# Fitting a nanobody to an ABM domain-containing protein

How can one binder satisfy a surface that is both greasy and charged? At this site on an ABM domain-containing protein, leucine and valine side chains lie among lysine, arginine and glutamate, across helices and a neighbouring strand. A partner must cover nonpolar surface without leaving polar groups stranded away from water.

Target sequence: MIHVIATIELHAGQRDAFLGEFRKIVAPVLAEPGCLEYGPTLDTVTDIGAQLPARADVVTIVEKWESVEHLKQHLVAPHMEAYRPKVKDMVVKTTLVILDPA

Starting nanobody: QVQLVESGGGLVQAGGSLRLSCAVSGRTLSIQLSGWFRQAPGKEREFVAGINSDGSITYVADSAKGRFTISRDNAKNSVYLQMDSLKPEDTALYYCAADQWGLLFVAYKIKYWDYWGQGTQVTVSS

Co-folded model of the target and the binder:
Amino acid sequence: MIHVIATIELHAGQRDAFLGEFRKIVAPVLAEPGCLEYGPTLDTVTDIGAQLPARADVVTIVEKWESVEHLKQHLVAPHMEAYRPKVKDMVVKTTLVILDPA
Amino acid sequence: QVQLVESGGGLVQAGGSLRLSCAVSGRTLSIQLSGWFRQAPGKEREFVAGINSDGSITYVADSAKGRFTISRDNAKNSVYLQMDSLKPEDTALYYCAADQWGLLFVAYKIKYWDYWGQGTQVTVSS
């Protein structure tokens, strides 16, 4: 089992449009072999002092997969291939952190 | 958007060397993978080499291993293909390509590349 944190930085004003497209793939992704958790999140404002300032133009995808091989199959799934052209002009950059449980 | 402009093509004798350059401009921060493809007359476009955004990971197609090296200079927003020990079968139109998604494990497939240059001709004489 692996954790995946995808940080998606978006052009100003594009976050709602991005989420509209992203939500269309959530159910298909959750149905993929080895998908344990998958969903978009937004920074929330709290009074917890260790928290970094909330980022208005960022969506964080929180994921859990049975293995790296399942993650690779996901990245080339037909619904992912159809999704990418729809969002490519909204995205400034994407970074992934792929983690083993400790 | 991202624009890609290749240069450095030309005529070279077999056994010779050539260095291709790809100048990258526009929204360069979105690029996760850069690479080179080639297309010989009557053949399909094929993957040659790929490099990630910081240059730490490279992949070279089997037909070019040991002869071609991909590199980048981020200060110049440029990607290079050093081609050594050139053979007549290396004759092709060479394309620079770029991708937002960084899928190196399927980089050999054309469909995973978002941006393309117009190409630069390499001709290797016997």

Residues are numbered sequentially along each chain, not by an antibody scheme. All structures and binding outcomes here are computed predictions, with no measurements behind them.

At the start, the binder's CDR3 loop lays Trp101, Leu103, Phe105, Val106 and Tyr112 against the target's helices, with polar contacts from Gln100, Lys111 and Tyr112. In CDR1, Arg27 and Gln32 hydrogen-bond to the backbone of target Asp89 and Thr94, respectively. Each candidate is made from, and compared with, the best design so far, called the parent.

## 1. Q100D/K111R

Is the Q100D/K111R candidate a weaker or stronger partner for the target? Weaker, the prediction says.

In the parent, binder Gln100 rests against target Lys88 and hydrogen-bonds to its backbone, while binder Lys111 forms a salt bridge with target Glu81. The candidate cannot be placed reliably, so its contacts are unknown. Aspartate is shorter than glutamine and lacks its amide donor, which may matter, but the edits cannot be judged separately. The starting design remains the parent.

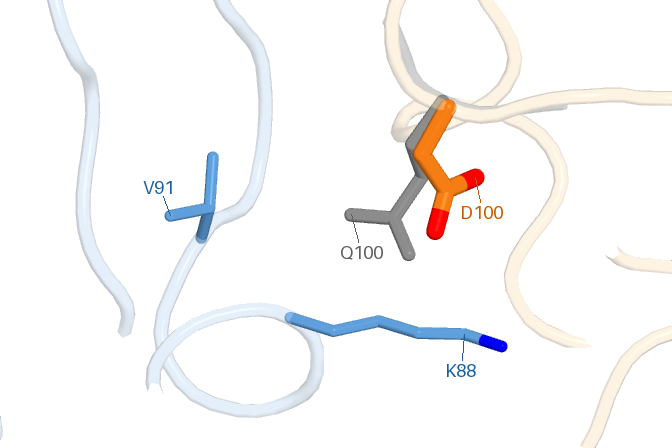
Q100D beside target Lys88 and Val91, with the old side chain in gray, the new one in orange and target residues in blue. In every panel, a dashed line is a polar contact in that particular model; the text counts only contacts that most of the models share.

## 2. Q32N/D114Q

What would you expect if Q32N/D114Q were applied to the binder? Expect stronger binding, according to the model.

The shorter Asn32 keeps CDR1's hydrogen bond to the backbone of target Thr94. In CDR3, Gln114 only grazes target Lys88, as the aspartate does. Elsewhere, binder Arg27 gains a salt bridge with target Asp89, and binder Trp101 reaches target Val87. This suggests that the loops settle differently, though either edit could be responsible. Both are carried forward.

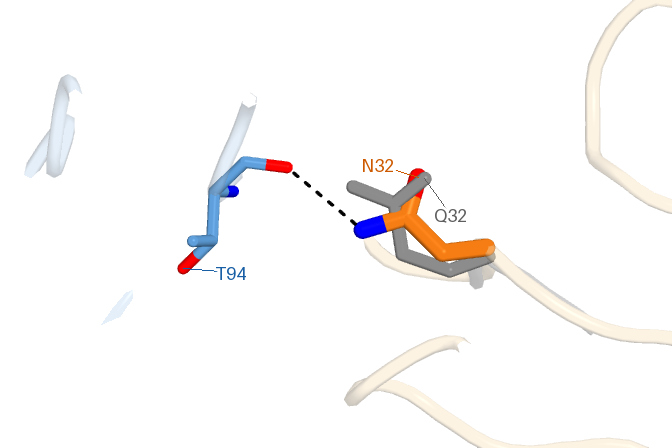
Q32N beside target Thr94.

## 3. L103Y

Does L103Y leave the nanobody binding better or worse than the parent? Worse, as modelled.

Leu103 in CDR3 sits against target Leu75. Tyrosine keeps that contact and also touches and hydrogen-bonds to target Arg84, but the salt bridge from binder Arg27 to target Asp89 disappears. Accommodating the larger, more polar ring may cost more than its new contacts return. Leucine stays.

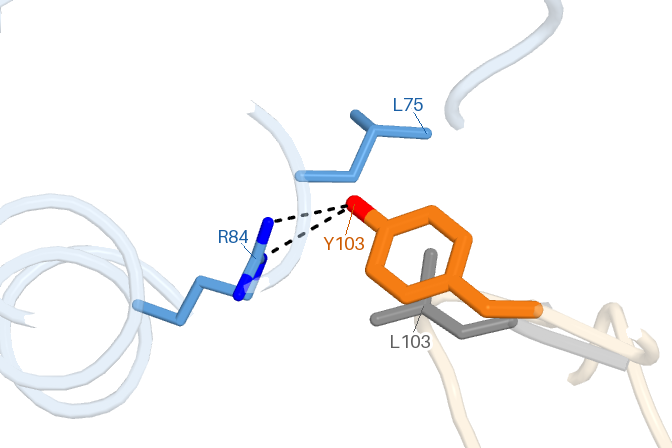
L103Y with target Leu75 and Arg84.

## 4. Q100W/Q114D

Up, down or flat: where does Q100W/Q114D send predicted binding? Down.

Binder Trp100 spreads over target Arg84, Val87, Lys88 and Val91, giving up glutamine's hydrogen bond to the Lys88 backbone. Binder Asp114 forms a salt bridge with target Arg84 and leans on Lys88. In CDR1, Arg27 trades its salt bridge with target Asp89 for a bond to that residue's backbone and contact with target His11, while Ser30 gains a backbone bond to target Val92.

Meanwhile, binder Trp101 loses target Val87 and Lys88, so the new tryptophan may be competing for surface its neighbour already covers. Neither edit is kept.

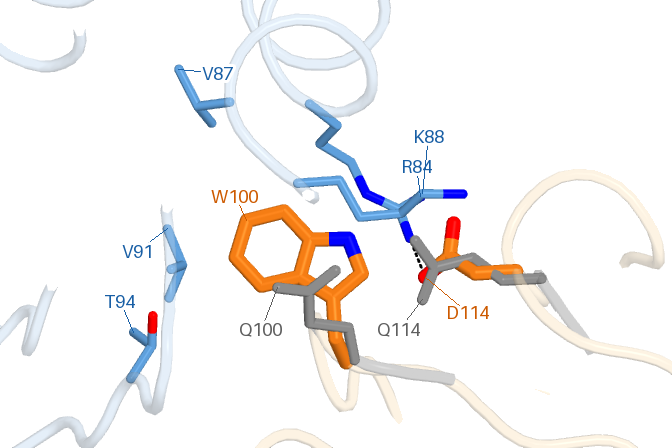
Q100W/Q114D among target Arg84, Val87, Lys88, Val91 and Thr94.

## 5. I57K

Which better describes the I57K candidate, a stronger binder than the parent or a weaker one? A stronger one, by prediction.

Position 57 lies in CDR2, and neither isoleucine nor lysine holds a lasting contact with the target. The gains appear elsewhere: binder Ser30 makes a backbone-to-backbone hydrogen bond with target Val92 and lies against Lys93, and binder Trp101 extends to target Val91. The contacts do not explain how the edit brings this about. Lys57 is carried forward.

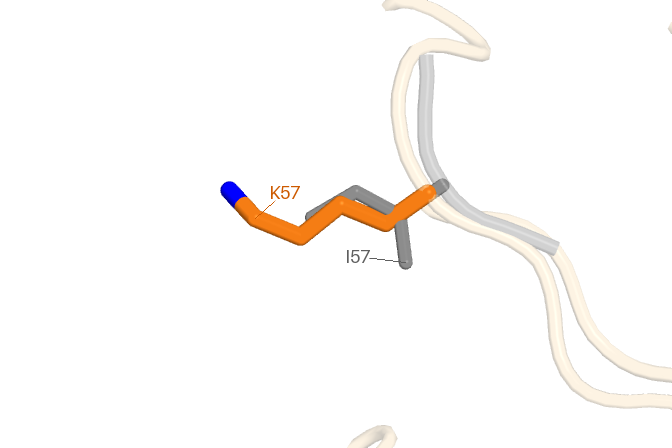
I57K, with no target residue near enough to be drawn.

## 6. S30F/K111R

Does S30F/K111R make a weaker or stronger partner for the target? A much weaker one, it appears from the model.

In CDR1, Phe30 touches target His11 and Val92, but serine's backbone bond to Val92 and its contact with Lys93 are gone. Binder Arg27 gains a hydrogen bond to target His11, and Arg111 preserves lysine's salt bridge with target Glu81. A bulky ring disturbing the backbone pairing is a plausible cause, although a cost from Arg111 cannot be excluded. The parent stands.

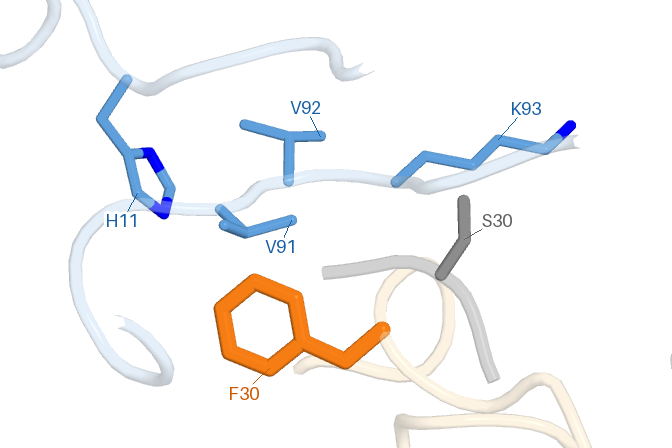
S30F near target His11, Val91, Val92 and Lys93.

## 7. S30Q

What would you expect from applying S30Q to the parent? Expect stronger computed binding.

Like serine, binder Gln30 pairs its backbone with target Val92 and rests against Lys93. The contacts are the same, so they leave the gain unexplained. Glutamine's longer, flexible side chain might lie more comfortably along the lysine or help steady the pairing. This candidate becomes the parent.

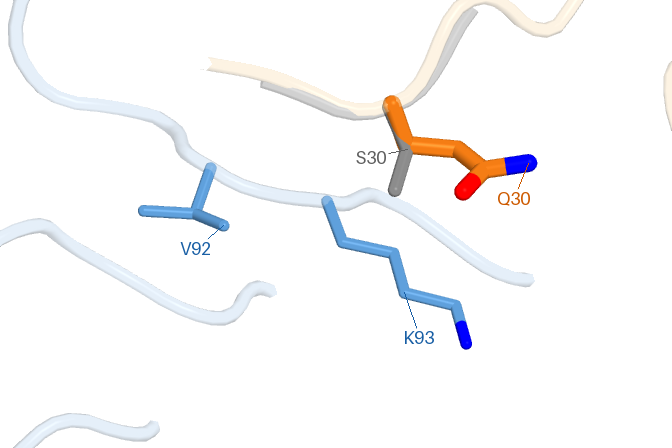
S30Q beside target Val92 and Lys93.

## 8. Q30S/N32Q

Is binding better or worse than the parent's after Q30S/N32Q? Far worse, the model predicts.

Both CDR1 positions return to their starting residues. Gln32 still bonds to the backbone of target Thr94, but Ser30 only brushes target Val92, without the backbone bond or the Lys93 contact. Binder Leu29 also leaves Val92, while framework Gln1 gains a hydrogen bond to target Asp89. Serine does make the backbone pairing in candidate 5, so it may simply hold it less dependably. The parent keeps Gln30 and Asn32.

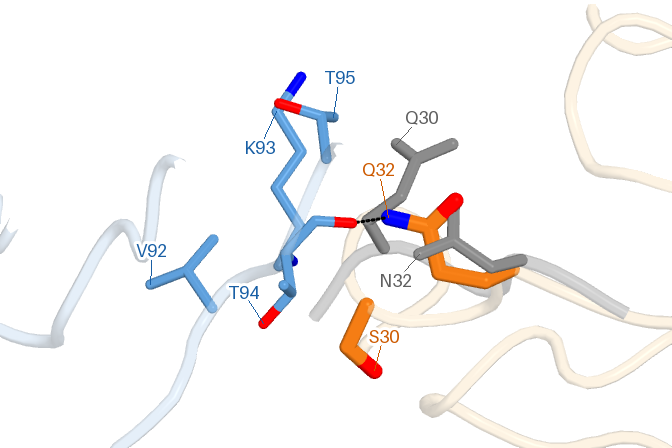
Q30S/N32Q along target Val92, Lys93, Thr94 and Thr95.

## 9. Q30S/Y112W

Does predicted binding go up, go down or stay flat with Q30S/Y112W? It goes sharply down.

Tyr112 in CDR3 lies against target Val76 and Glu81 and hydrogen-bonds to the glutamate. Tryptophan keeps the packing but lacks the hydroxyl, and the bond is lost. In CDR1, Ser30 again makes only a glancing contact with target Val92, and Leu29 loses its hold there. Both loops give something up, so the decline cannot be assigned to one edit. Both are dropped.

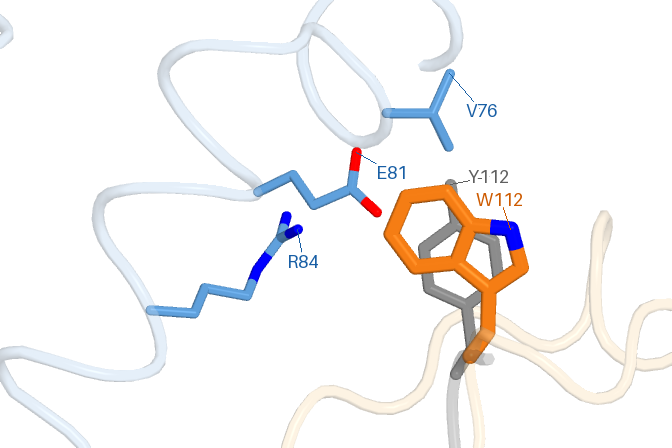
Y112W with target Val76, Glu81 and Arg84.

## 10. W101D/Y112L

Is W101D/Y112L better described as a stronger binder than the parent or a weaker one? A far weaker one, as computed.

The parent's Trp101 covers target Arg84, Val87, Lys88 and Val91. A broad ring suits valines and the hydrocarbon stems of basic residues, and a small, charged aspartate would offer little such cover, despite the positive charges nearby. Binder Leu112, in turn, cannot supply tyrosine's hydrogen bond to target Glu81. These reasons are inferred, since the candidate has no dependable modelled placement. The parent is unchanged.

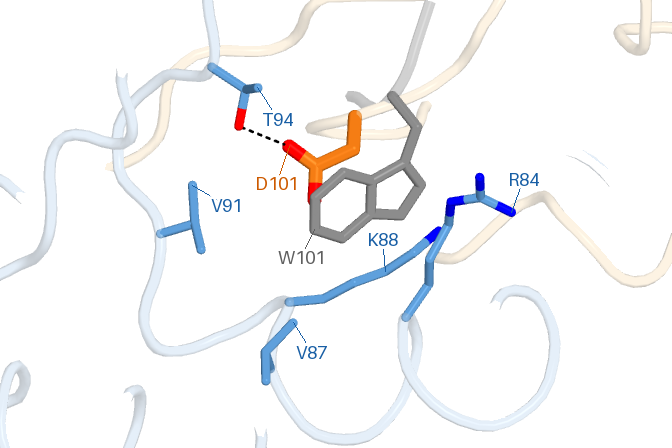
W101D among target Arg84, Val87, Lys88, Val91 and Thr94.

## 11. L103N

Is the L103N candidate a weaker or stronger partner? Much weaker, by prediction.

With this edit alone, the model no longer settles on a bound arrangement. Asparagine is close to leucine in size, but would present a polar amide to the hydrocarbon of target Leu75. Together with the tyrosine result, this suggests that binder position 103 needs a nonpolar side chain of moderate size. Leu103 is retained.

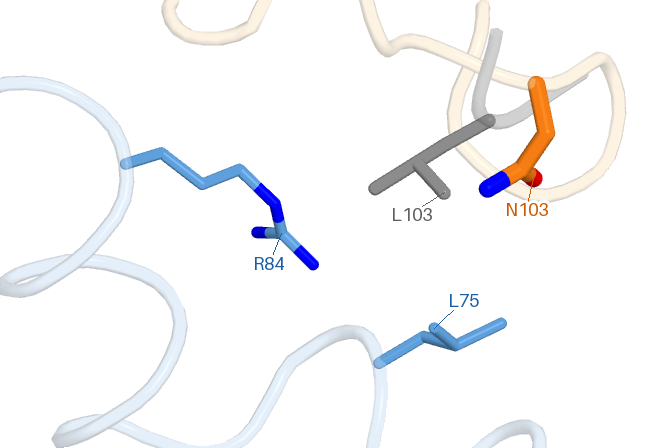
L103N laid onto the parent's pose, with target Leu75 and Arg84.

## 12. W101E/F105Y

What should you expect when W101E/F105Y meets the target? Expect far weaker binding in the model.

Glutamate replaces the binder ring that covers target Arg84, Val87, Lys88 and Val91. Tyrosine adds a hydroxyl where binder Phe105 nestles against target Lys72, Leu75 and Val76. No trustworthy complex emerges. The echo of candidate 10 casts suspicion on an acid at position 101, but each case includes another edit. Neither change is adopted.

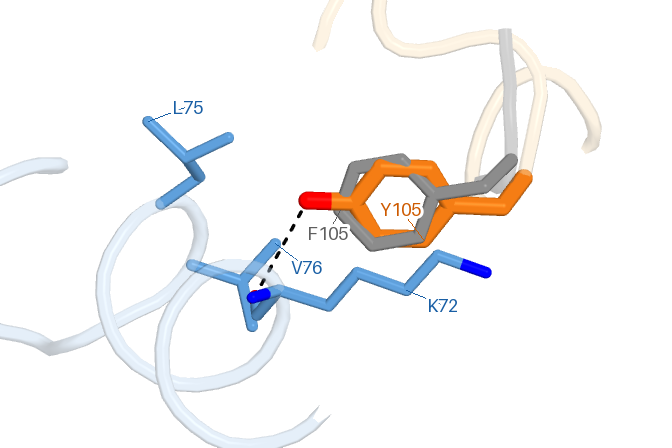
F105Y beside target Lys72, Leu75 and Val76.

## 13. L29F

Does L29F leave binding better or worse than the parent's? Predicted binding is far worse.

Phenylalanine contacts target Val92, as leucine does at this CDR1 position. Next door, however, binder Gln30 loses both its backbone bond to Val92 and its contact with target Lys93. The larger ring probably shifts the loop out of line with the strand, and backbone hydrogen bonds tolerate little misalignment. Leu29 stays.

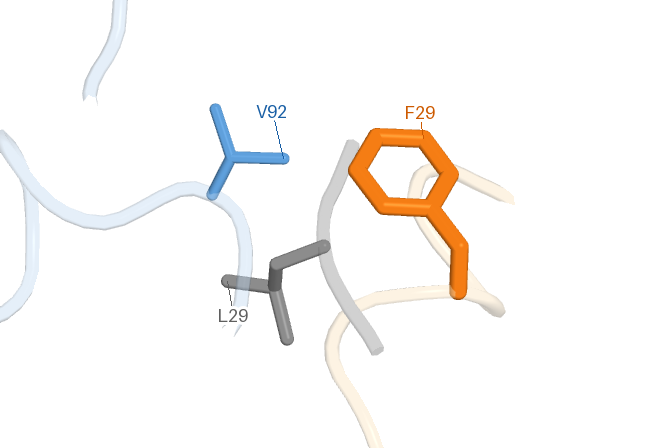
L29F at target Val92, with the old binder laid onto the new pose.

## 14. F105A/Y112H

Up, down or flat: how does F105A/Y112H move computed binding? Down, by a wide margin.

Alanine removes the binder ring that meets target Lys72, Leu75 and Val76, and histidine shortens the side chain that reaches target Val76 and Glu81. The candidate's position on the target is too uncertain to assign contacts. Thinning the cover around Val76 at both positions is a reasonable explanation, though each edit's share is unknown. The parent remains.

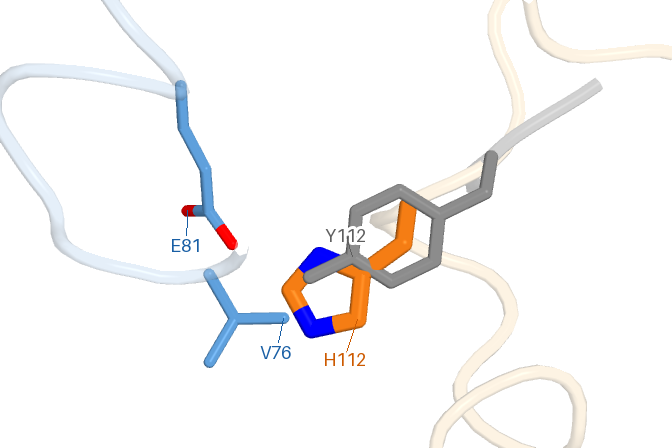
Y112H beside target Val76 and Glu81.

## 15. N32L/Q100I

Which fits N32L/Q100I, a stronger binder than the parent or a weaker one? A much weaker one, the prediction indicates.

Both edits exchange a binder amide for hydrocarbon. Leu32 scarcely reaches target Thr94, Ile100 still lies against target Lys88, and both hydrogen bonds to the target's backbone vanish. New contacts from binder Arg27 to target His11, and from binder Gln114 to target Lys88, apparently do not compensate. At least one of the amides seems important, and the parent keeps both.

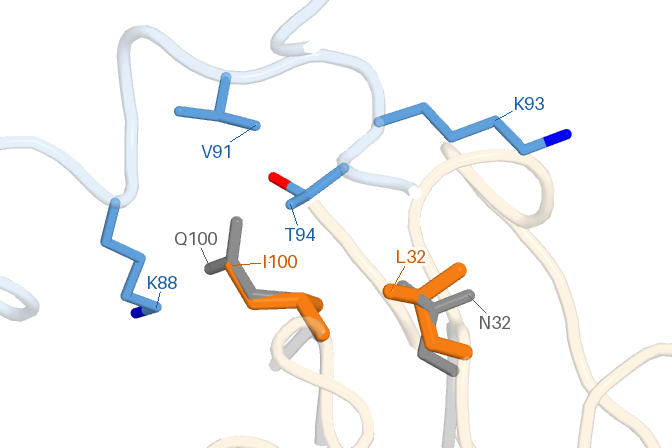
N32L/Q100I with target Lys88, Val91, Lys93 and Thr94.

## 16. Y112R

Does Y112R give the target a weaker or stronger partner? A far weaker one, as modelled.

Arginine could in principle pair with target Glu81, yet no reliable bound structure is found. Binder Lys111 already serves that glutamate, and a flexible cation is probably a poor substitute for a ring that covers target Val76 while presenting a hydroxyl to Glu81. Tyr112 is kept.

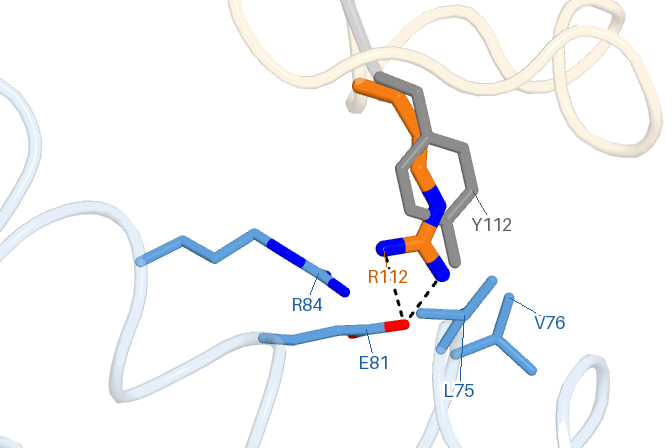
Y112R near target Leu75, Val76, Glu81 and Arg84.

## The resulting design

The best design overall is candidate 7, which carries S30Q/Q32N/I57K/D114Q. It is predicted to bind far better than the starting nanobody, and its interface is modelled with confidence.

Final sequence: QVQLVESGGGLVQAGGSLRLSCAVSGRTLQINLSGWFRQAPGKEREFVAGINSDGSKTYVADSAKGRFTISRDNAKNSVYLQMDSLKPEDTALYYCAADQWGLLFVAYKIKYWQYWGQGTQVTVSS

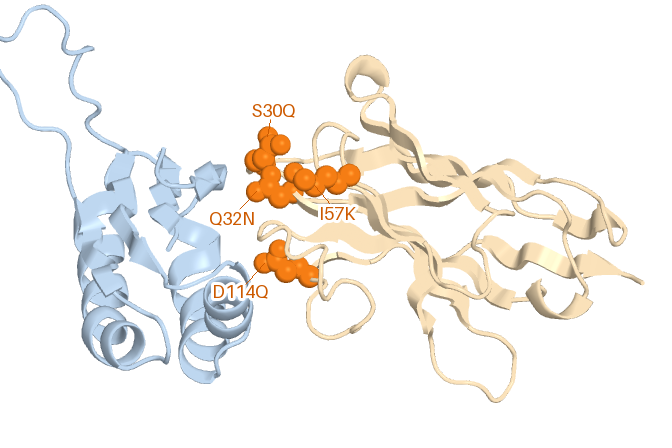
The whole final complex, with the target in pale blue, the binder in pale orange and the side chains that differ from the start as orange spheres.

## What this target wants from a binder

On the helices, the predictions favor nonpolar cover from CDR3: broad Trp101 over target Arg84, Val87, Lys88 and the adjoining Val91, aliphatic Leu103 on target Leu75, and Phe105 and Val106 around target Val76. Polar contacts complete the fit, with binder Tyr112 and Lys111 engaging target Glu81 and binder Gln100 bonding to the backbone of target Lys88.

Along the strand, they favor a CDR1 that stays aligned with the target's backbone. Binder Leu29 rests on target Val92, Gln30 pairs with its backbone, and Asn32 bonds to the backbone of target Thr94. Binder Lys57 and Gln114 belong to the favored design but have no clear direct role.

Single edits argue against a polar side chain at binder position 103, a bulky ring at 29 and arginine at 112. Paired edits warn, less conclusively, against acids at 100 or 101, large rings at 30 or 100, hydrocarbons in place of the amides at 32 and 100, and replacing Phe105 or Tyr112. Throughout, the predictions favor preserving backbone hydrogen bonds and well-fitted nonpolar packing over adding contacts at their expense.